# Redesigning a minibinder against HapK

The target was the bacterial REDY-like protein HapK.

Target sequence: MPIVRFVFAALKPGVSAADYERFEREVDYVTAARLKTIVSYRTHRITETGAGLSGGPWDYVERIEVTDRAAYEVELALAGKELIDELYEKYLDKSKTVSVWSELVEP

Starting minibinder sequence: MAADATLRELRELVLEAKNGKNTASELRRHRERVDELLAEFEEHNDGGSASDDYVFDALRAARRFLERAMKRLAR

Computed backbone of the complex, before any changes:
């Protein structure tokens, strides 16, 4: 069963999408490639809302598939202190950014 | 507080329990140790960096994992 975290990320006011996406490619993706517990890490830019539904306050959704939740959370906290602090200092509005852990609803 | 030292210890505890190498007594001791680490981090955290929240998340995830491991062993 895939173990997946979704992060719905909101940019701070005035932060350019290009700057954030460069940080994602140059720092986050590089870091993710080094972590043993990350199977897959993908960041998606939200381009529109669908079917008359509110899109919420988010600019990006990230899908993070991991081998094990506890091992991943420890590995991330250990490897990513400066990355996490820079991310929320410069790019993301922590008060609007949310994450959830999920399980696949199997057919 | 020395988050790196805490996290390295936590990684070892999680790895041992994941590999099935712990007795019920050892899992209970590991669970207690995670509670001690959590309390120490809360006491000495002067607060509010985003990375500190991730350390708390890791501690809580390890605690939950150990609790589940203890329940599986009791079956």
């Amino acid at each position: 069963m895939p173990i997946v975290r979704f992060v719905f990320a909101a940019l701070k006011p005035g932060v350019s999408a290009a700057d954030y996406e460069r940080f994602e490619r140059e720092v986050d993706y590089v870091t993710a490639a080094r972590l043993k517990t990350i199977v897959s890490y993908r960041t998606h830019r939200i381009t529109e809302t669908g079917a008359g539904l509110s899109g919420g306050p988010w600019d990006y959704v990230e899908r993070i598939e991991v081998t094990d939740r506890a091992a991943y959370e420890v590995e991330l906290a250990l490897a990513g202190k400066e990355l996490i602090d820079e991310l929320y200092e410069k790019y993301l509005d922590k008060s609007k950014t949310v994450s959830v852990w999920s399980e696949l609803v199997e057919p | 507080m020395a988050a790196d030292a805490t996290l390295r210890e936590l990684r070892e505890l999680v790895l041992e329990a994941k590999n099935g190498k712990n007795t019920a007594s050892e899992l209970r001791r590991h669970r207690e140790r995670v509670d001690e680490l959590l309390a120490e981090f809360e006491e000495h955290n002067d607060g509010g960096s985003a990375s500190d929240d991730y350390v708390f998340d890791a501690l809580r995830a390890a605690r939950r994992f150990l609790e589940r491991a203890m329940k599986r062993l009791a079956r």

Every structure and outcome here was a computer prediction, with nothing measured in the lab.

## Round 1: D53E and A61L

We begin with two substitutions in the binder's third helix, D53E and A61L, which together sharply reduced predicted binding. D53 had formed a salt bridge with the target's K94, while A61 had rested against its A70 and E73. The variant could not be placed reliably on the target. Leucine may have crowded a spot sized for alanine, but the longer acid could also have been responsible. The starting design remained the incumbent, our best so far.

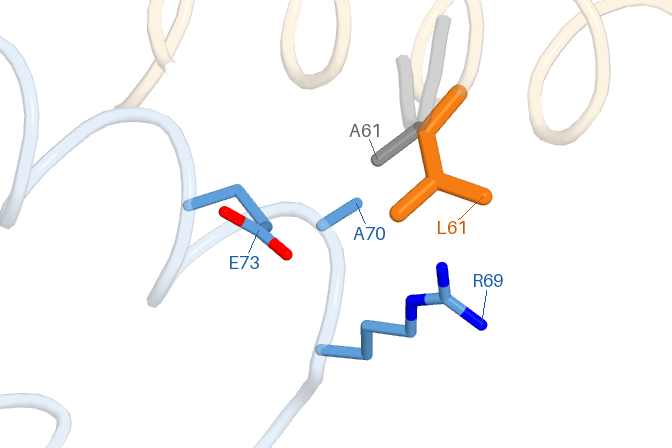
A61L beside the target's R69, A70 and E73, with the old side chain gray, the new one orange and target residues blue. Each close-up shows one of several predicted models, with close polar atoms joined by dashes; a bond that most other predictions lack is treated as absent in the text.

## Round 2: V14F and S51W

With V14F and S51W, predicted binding was essentially unchanged. On helix 1, phenylalanine packed against the target's A70 and A71, which valine had only grazed. On helix 3, tryptophan gave up serine's side-chain hydrogen bonds to the target's K81 and D85 but made one to the backbone of A77. It retained the packing on K81 and I84 and the backbone bond to D85. Meanwhile, the binder's F65 lost touch with the target's A70. Gains and losses may have cancelled, and neither substitution was kept.

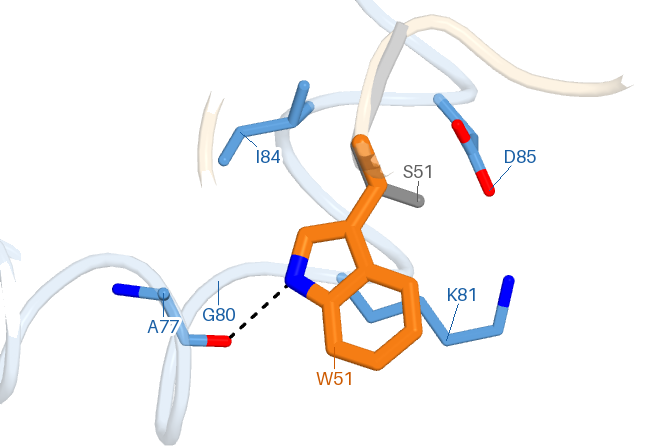
S51W with the target's A77, G80, K81, I84 and D85.

## Round 3: Y54H and F65V

Y54H and F65V, both in helix 3, ranked lower than the incumbent and were dropped. Consider what the tyrosine had been doing: it lay against the target's L76, I84 and Y88 and hydrogen-bonded to Y88. The binder's F65 had covered the target's A70. No dependable complex emerged, but both replacements were smaller, so lost nonpolar contact is a reasonable guess.

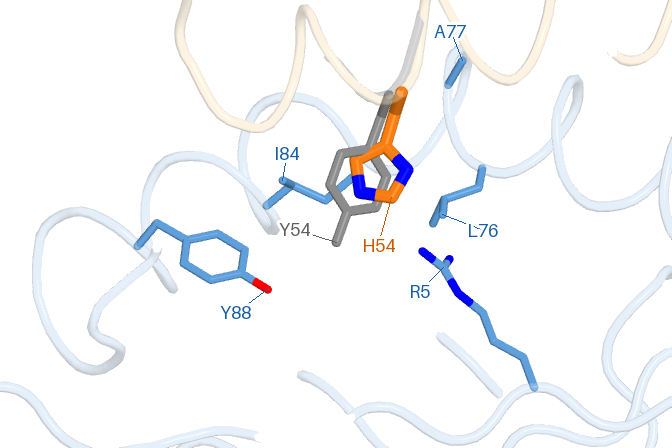
Y54H among the target's R5, L76, A77, I84 and Y88.

## Round 4: L7F and A50G

The pairing of L7F with A50G was predicted to bind far worse. L7, on helix 1, had nestled against the target's A77 and L78. A50, on helix 3, had touched the target's Y88 and K94 and bonded to D85 through its backbone. The variant's position was uncertain. A rigid ring might have fitted poorly, or glycine might have loosened the helix while removing a useful methyl group. The incumbent stayed.

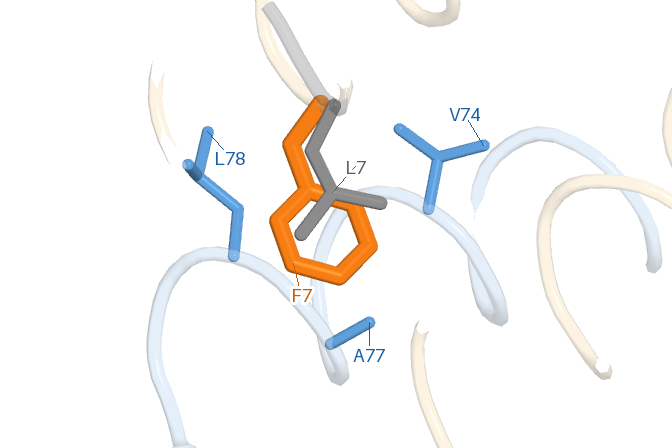
L7F near the target's V74, A77 and L78, with the variant laid onto the earlier design's pose.

## Round 5: D4N and L10G

D4N and L10G, both in helix 1, brought a large drop in predicted binding and were discarded. D4 had only brushed the target's L78, whereas L10 had packed against its V74. With no trustworthy arrangement to inspect, we can only suspect the glycine, which removes a hydrophobic side chain and tends to destabilize helices.

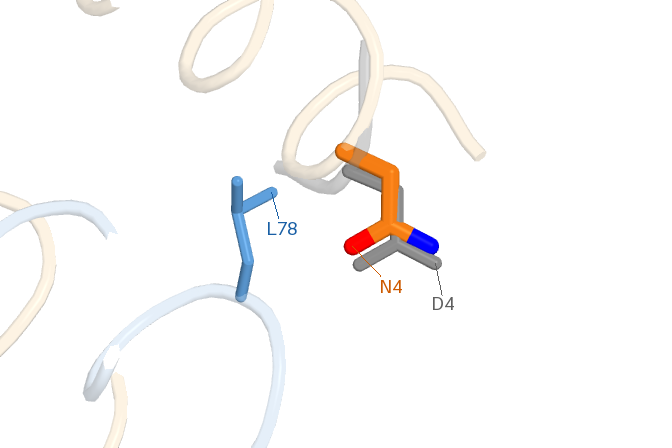
D4N next to the target's L78.

## Round 6: A58G and A61R

A58G with A61R ranked far lower and was also set aside. These alanines lay along one face of helix 3, A58 against the target's E73 and V74, and A61 against its A70 and E73. You might imagine arginine pairing with E73, but no credible complex was predicted. Its bulk may have pushed the helices apart, and glycine may have cost both packing and helical stability.

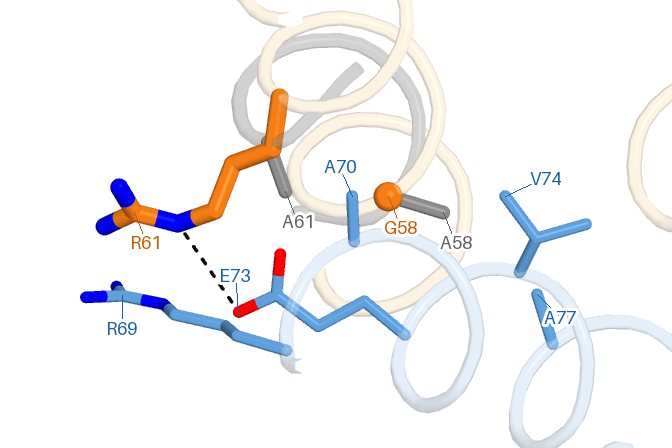
A61R and A58G opposite the target's R69, A70, E73, V74 and A77.

## Round 7: R8K and F65I

R8K and F65I were together expected to hurt binding, so neither was adopted. Locally, little changed: lysine skimmed the target's L78 as arginine had, and isoleucine still met its A70. Elsewhere, however, the binder's L10, K18 and A58 lost contact with the target's V74, D68 and E73, respectively. That suggests even conservative substitutions can shift how the whole binder sits.

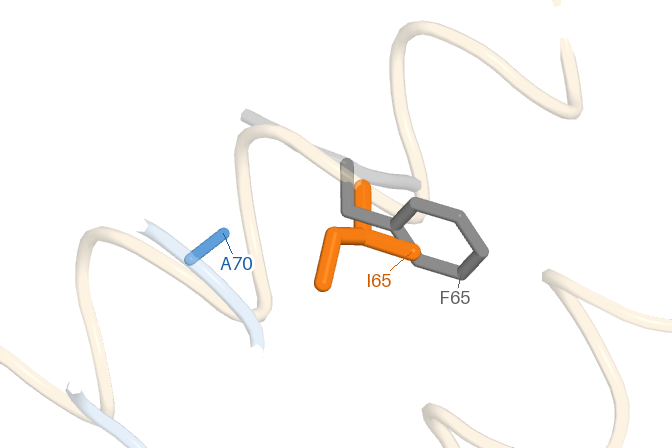
F65I by the target's A70, with the old binder laid onto the new pose.

## Round 8: L7F and S51E

Predicted binding fell steeply with L7F and S51E, and the incumbent held. The binder's L7 had packed on the target's A77 and L78, and S51 had hydrogen-bonded to its K81 and D85. The variant found no convincing placement. Since tryptophan had been accommodated at 51, size alone seems a weak explanation there, though glutamate could have repelled D85. L7F had now appeared in two heavy losses, but never alone.

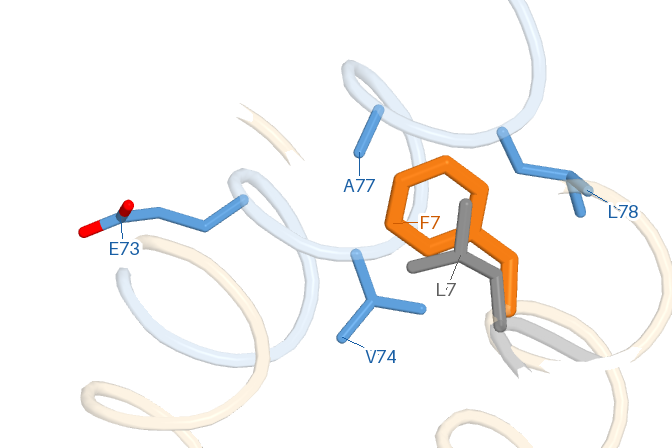
L7F with the target's E73, V74, A77 and L78, the variant overlaid on the earlier design's pose.

## Round 9: K18L and Y54E

The variant carrying K18L and Y54E was predicted to bind much worse and was rejected. K18, on helix 1, had leaned on the target's D68, while Y54 had covered its L76, I84 and Y88. The new contacts could not be determined. Still, putting a charge on that largely nonpolar patch would probably be costly, and histidine at 54 had also been part of a loss.

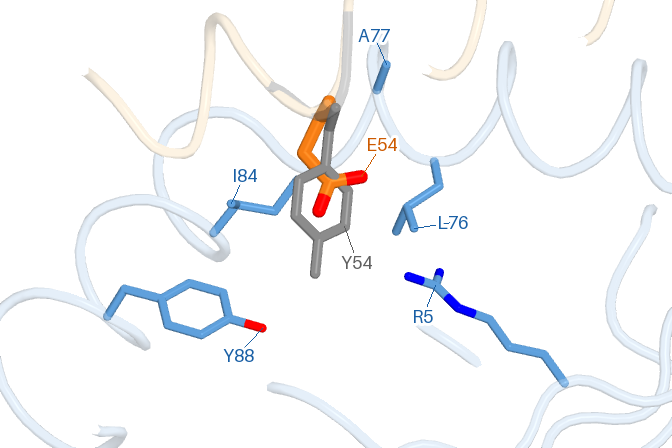
Y54E amid the target's R5, L76, A77, I84 and Y88, with the variant superimposed on the earlier design's pose.

## Round 10: A61S and R68A

A61S and R68A improved predicted binding, and this design became the incumbent. Where alanine had simply packed on the target's A70 and E73, serine hydrogen-bonded to E73. The binder's residue 68, farther along helix 3, made no lasting target contact in either form. Serine offers an attractive explanation, since it adds a hydroxyl with little bulk where leucine and arginine had accompanied losses. An indirect contribution from R68A cannot be excluded.

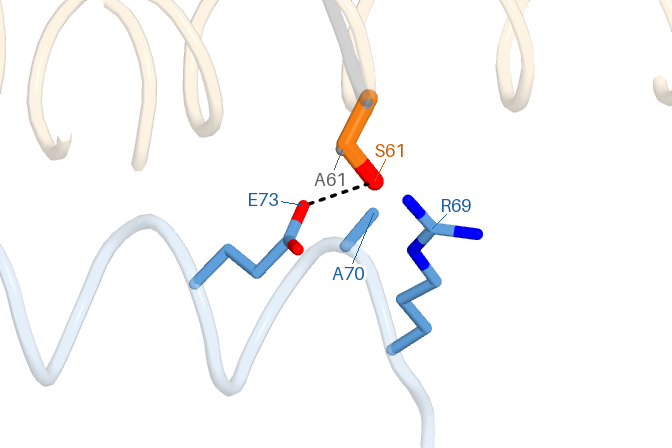
A61S facing the target's R69, A70 and E73.

## Round 11: K18I and A39Q

K18I and A39Q left predicted binding about where it was, and were not retained. In the new incumbent, K18 both packed against the target's D68 and formed a salt bridge with it. Isoleucine preserved only the packing. An unfavorable approach between the binder's D57 and the target's E73 also disappeared, perhaps offsetting the lost bridge. Position 39, on helix 2, had no consistent contact before or after.

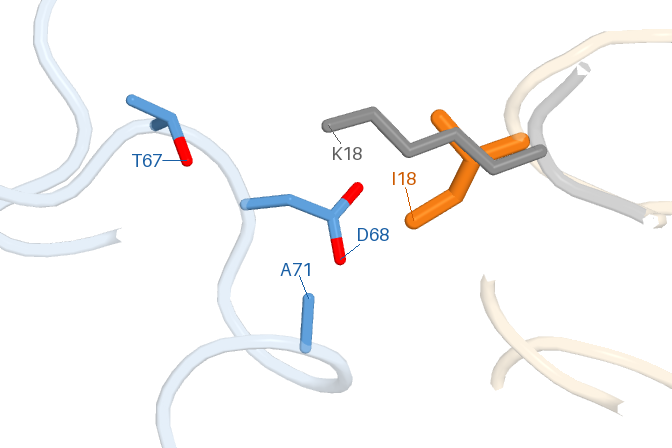
K18I near the target's T67, D68 and A71.

## Round 12: G20N and D53E

G20N with D53E ranked lower, leaving the incumbent in place. The binder's loop position 20 did not engage the target as either residue. At 53, however, glutamate lost aspartate's salt bridge to the target's K94 and made no stable contact in its place. The charge was the same, so side-chain length probably mattered, although replacing a loop glycine could carry its own cost.

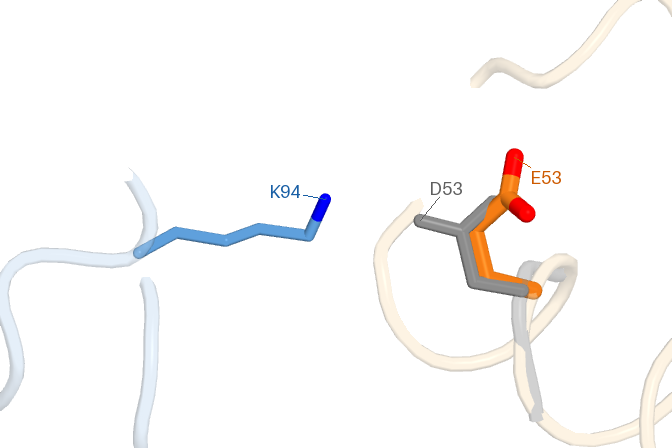
D53E and the target's K94.

## Round 13: D4N and K18P

D4N and K18P reduced predicted binding and were not kept. Asparagine, like aspartate, just grazed the target's L78, but proline lost both the packing and the salt bridge with its D68. Other contacts rearranged: the binder's L7 moved from the target's A77 to V74, L10 let go of V74, and S61 picked up A70. The binder's D57 also moved clear of the target's E73. Proline may have distorted helix 1.

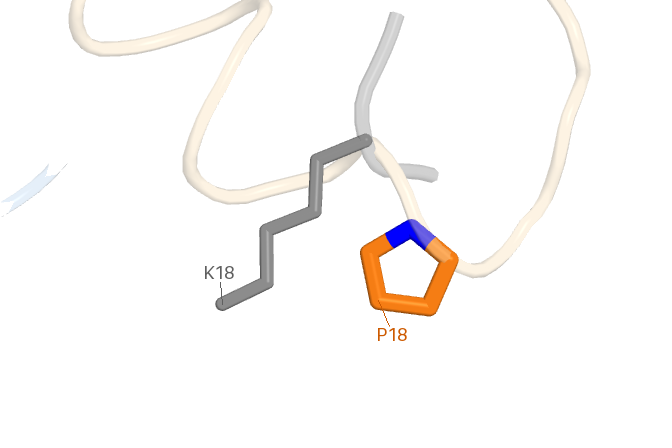
K18P, with the old binder laid onto the new pose and no target residue close enough to draw.

## Round 14: L7Q and V55P

For L7Q and V55P, the prediction was far worse binding, and the incumbent survived. The binder's L7 had made hydrophobic contact with the target's A77 and L78, while V55 had only lightly met A77. No reliable complex was obtained. Glutamine would be a polar substitute on a greasy surface, and proline could have kinked helix 3 right beside Y54.

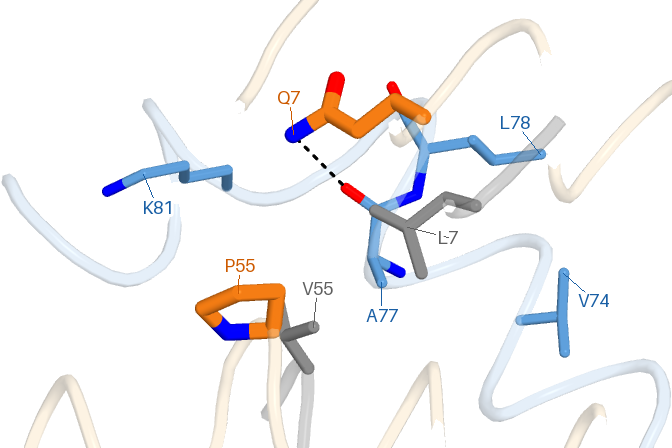
L7Q and V55P with the target's V74, A77, L78 and K81.

## Round 15: A50I and D53E

A50I and D53E ranked far below the incumbent and were dropped. Isoleucine kept alanine's contacts with the target's Y88 and K94 and added I84, but lost the backbone hydrogen bond to D85. Glutamate again failed to bridge to K94. Notice the binder's neighboring residues, too: S51 came off the target's I84, and Y54 lost both its packing and its hydrogen bond with Y88. The larger side chain at 50 may have gained its contact by displacing theirs.

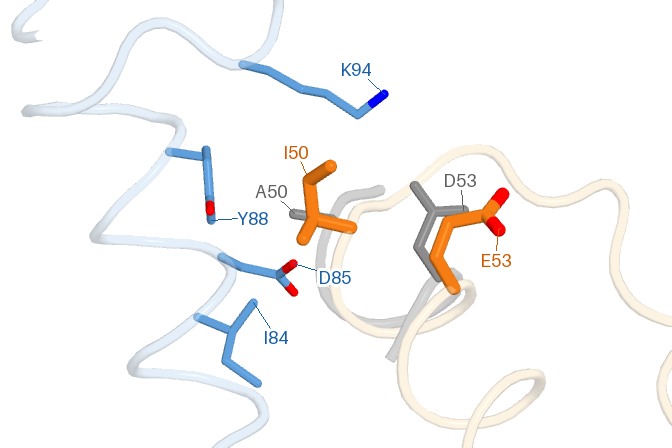
A50I and D53E beside the target's I84, D85, Y88 and K94.

## Round 16: K18H and S61Y

Predicted binding was greatly reduced by K18H and S61Y, and neither was carried forward. These replaced the binder's partners for two target acids, K18 for D68 and S61 for E73. The variant had no well-defined placement. Tyrosine followed leucine and arginine as another large residue at 61 in a heavy loss, which suggests limited room, though each came with a second substitution.

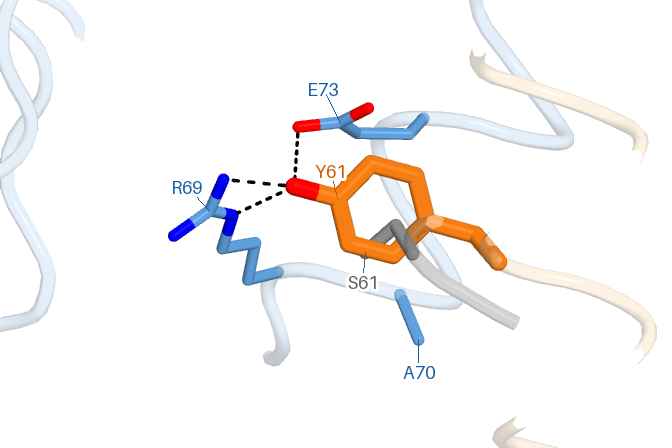
S61Y opposite the target's R69, A70 and E73.

## Round 17: K18I and N22L

K18I and N22L were predicted to bind better, giving us a new incumbent. As in round 11, isoleucine packed on the target's D68 without a salt bridge, and the binder's D57 no longer crowded the target's E73. Loop position 22 had no persistent target contact as asparagine or leucine. Because K18I had produced no gain alongside A39Q, N22L may have helped through the binder's own structure, but the contacts did not explain the difference.

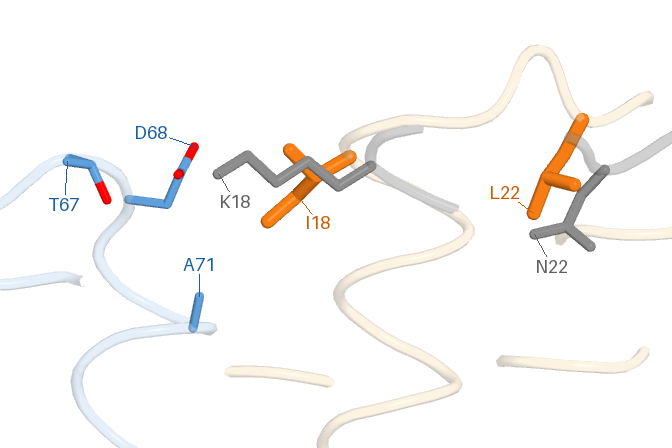
K18I alongside the target's T67, D68 and A71.

## Round 18: R11L and L59F

R11L with L59F ranked higher than the incumbent and replaced it. On helix 1, R11 had been packing against the target's V74, and leucine reached both V74 and A71. The binder's D4 also settled against the target's L78. Position 59, on helix 3, had no regular target contact either way. Leucine plausibly suited this nonpolar stretch better than a charged residue, though F59 might have contributed from within the binder.

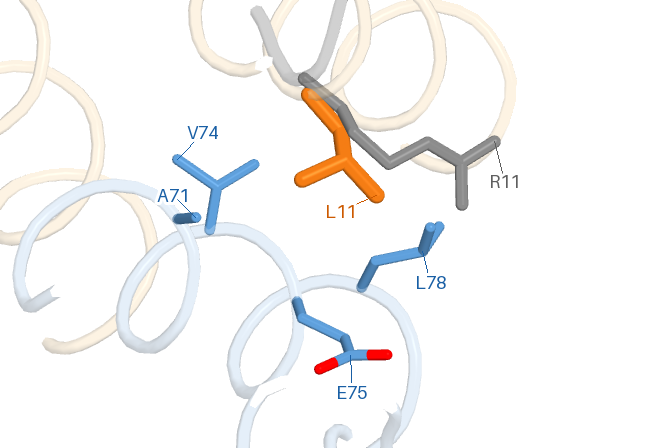
R11L with the target's A71, V74, E75 and L78.

## The resulting design

The best design came from round 18 and carried R11L, K18I, N22L, L59F, A61S and R68A. It ranked far higher than the starting design, with a confidently predicted interface.

Final sequence: MAADATLRELLELVLEAINGKLTASELRRHRERVDELLAEFEEHNDGGSASDDYVFDAFRSARRFLEAAMKRLAR

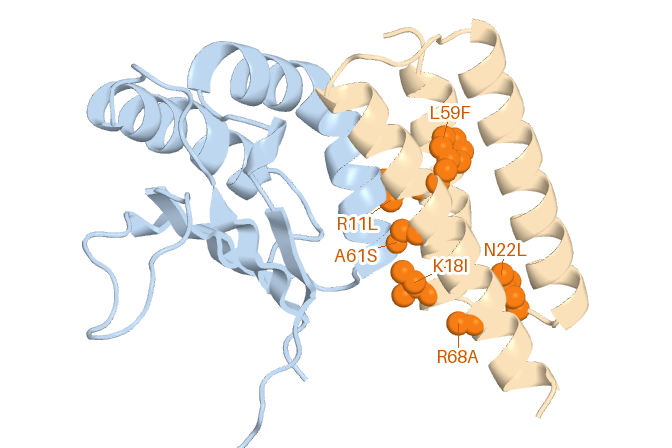
The whole final complex, with the target pale blue, the binder pale orange and side chains that differ from the start as orange spheres.

## What HapK wants from a binder

The predictions favored a hydrophobic face on the binder's helix 1. Leucines at 7, 10 and 11, together with V14, covered the target's A70, A71, V74, A77 and L78. Beside them, the binder's I18 packed on the target's D68, where a salt bridge appeared dispensable.

On helix 3, the predictions favored small residues where the binder approached closely: alanine at 50 and 58, and serine at 61 to hydrogen-bond with the target's E73. Aromatic residues were preferred at 54, where tyrosine met the target's L76, I84 and Y88, and at 65, over its A70. The binder's S51 bonded to the target's K81 and D85, although tryptophan was tolerated in one pairing. At 53, aspartate held the target's K94 where glutamate did not.

The predictions argued against glycine or proline in the contacting helices, bulk at 50 or 61, acids at 51 or 54, and phenylalanine or glutamine at 7. Because substitutions always came in pairs, these preferences remain inferences. Every gain also included a position without steady target contact, so the binder's own structure deserves attention alongside the face it presents to HapK.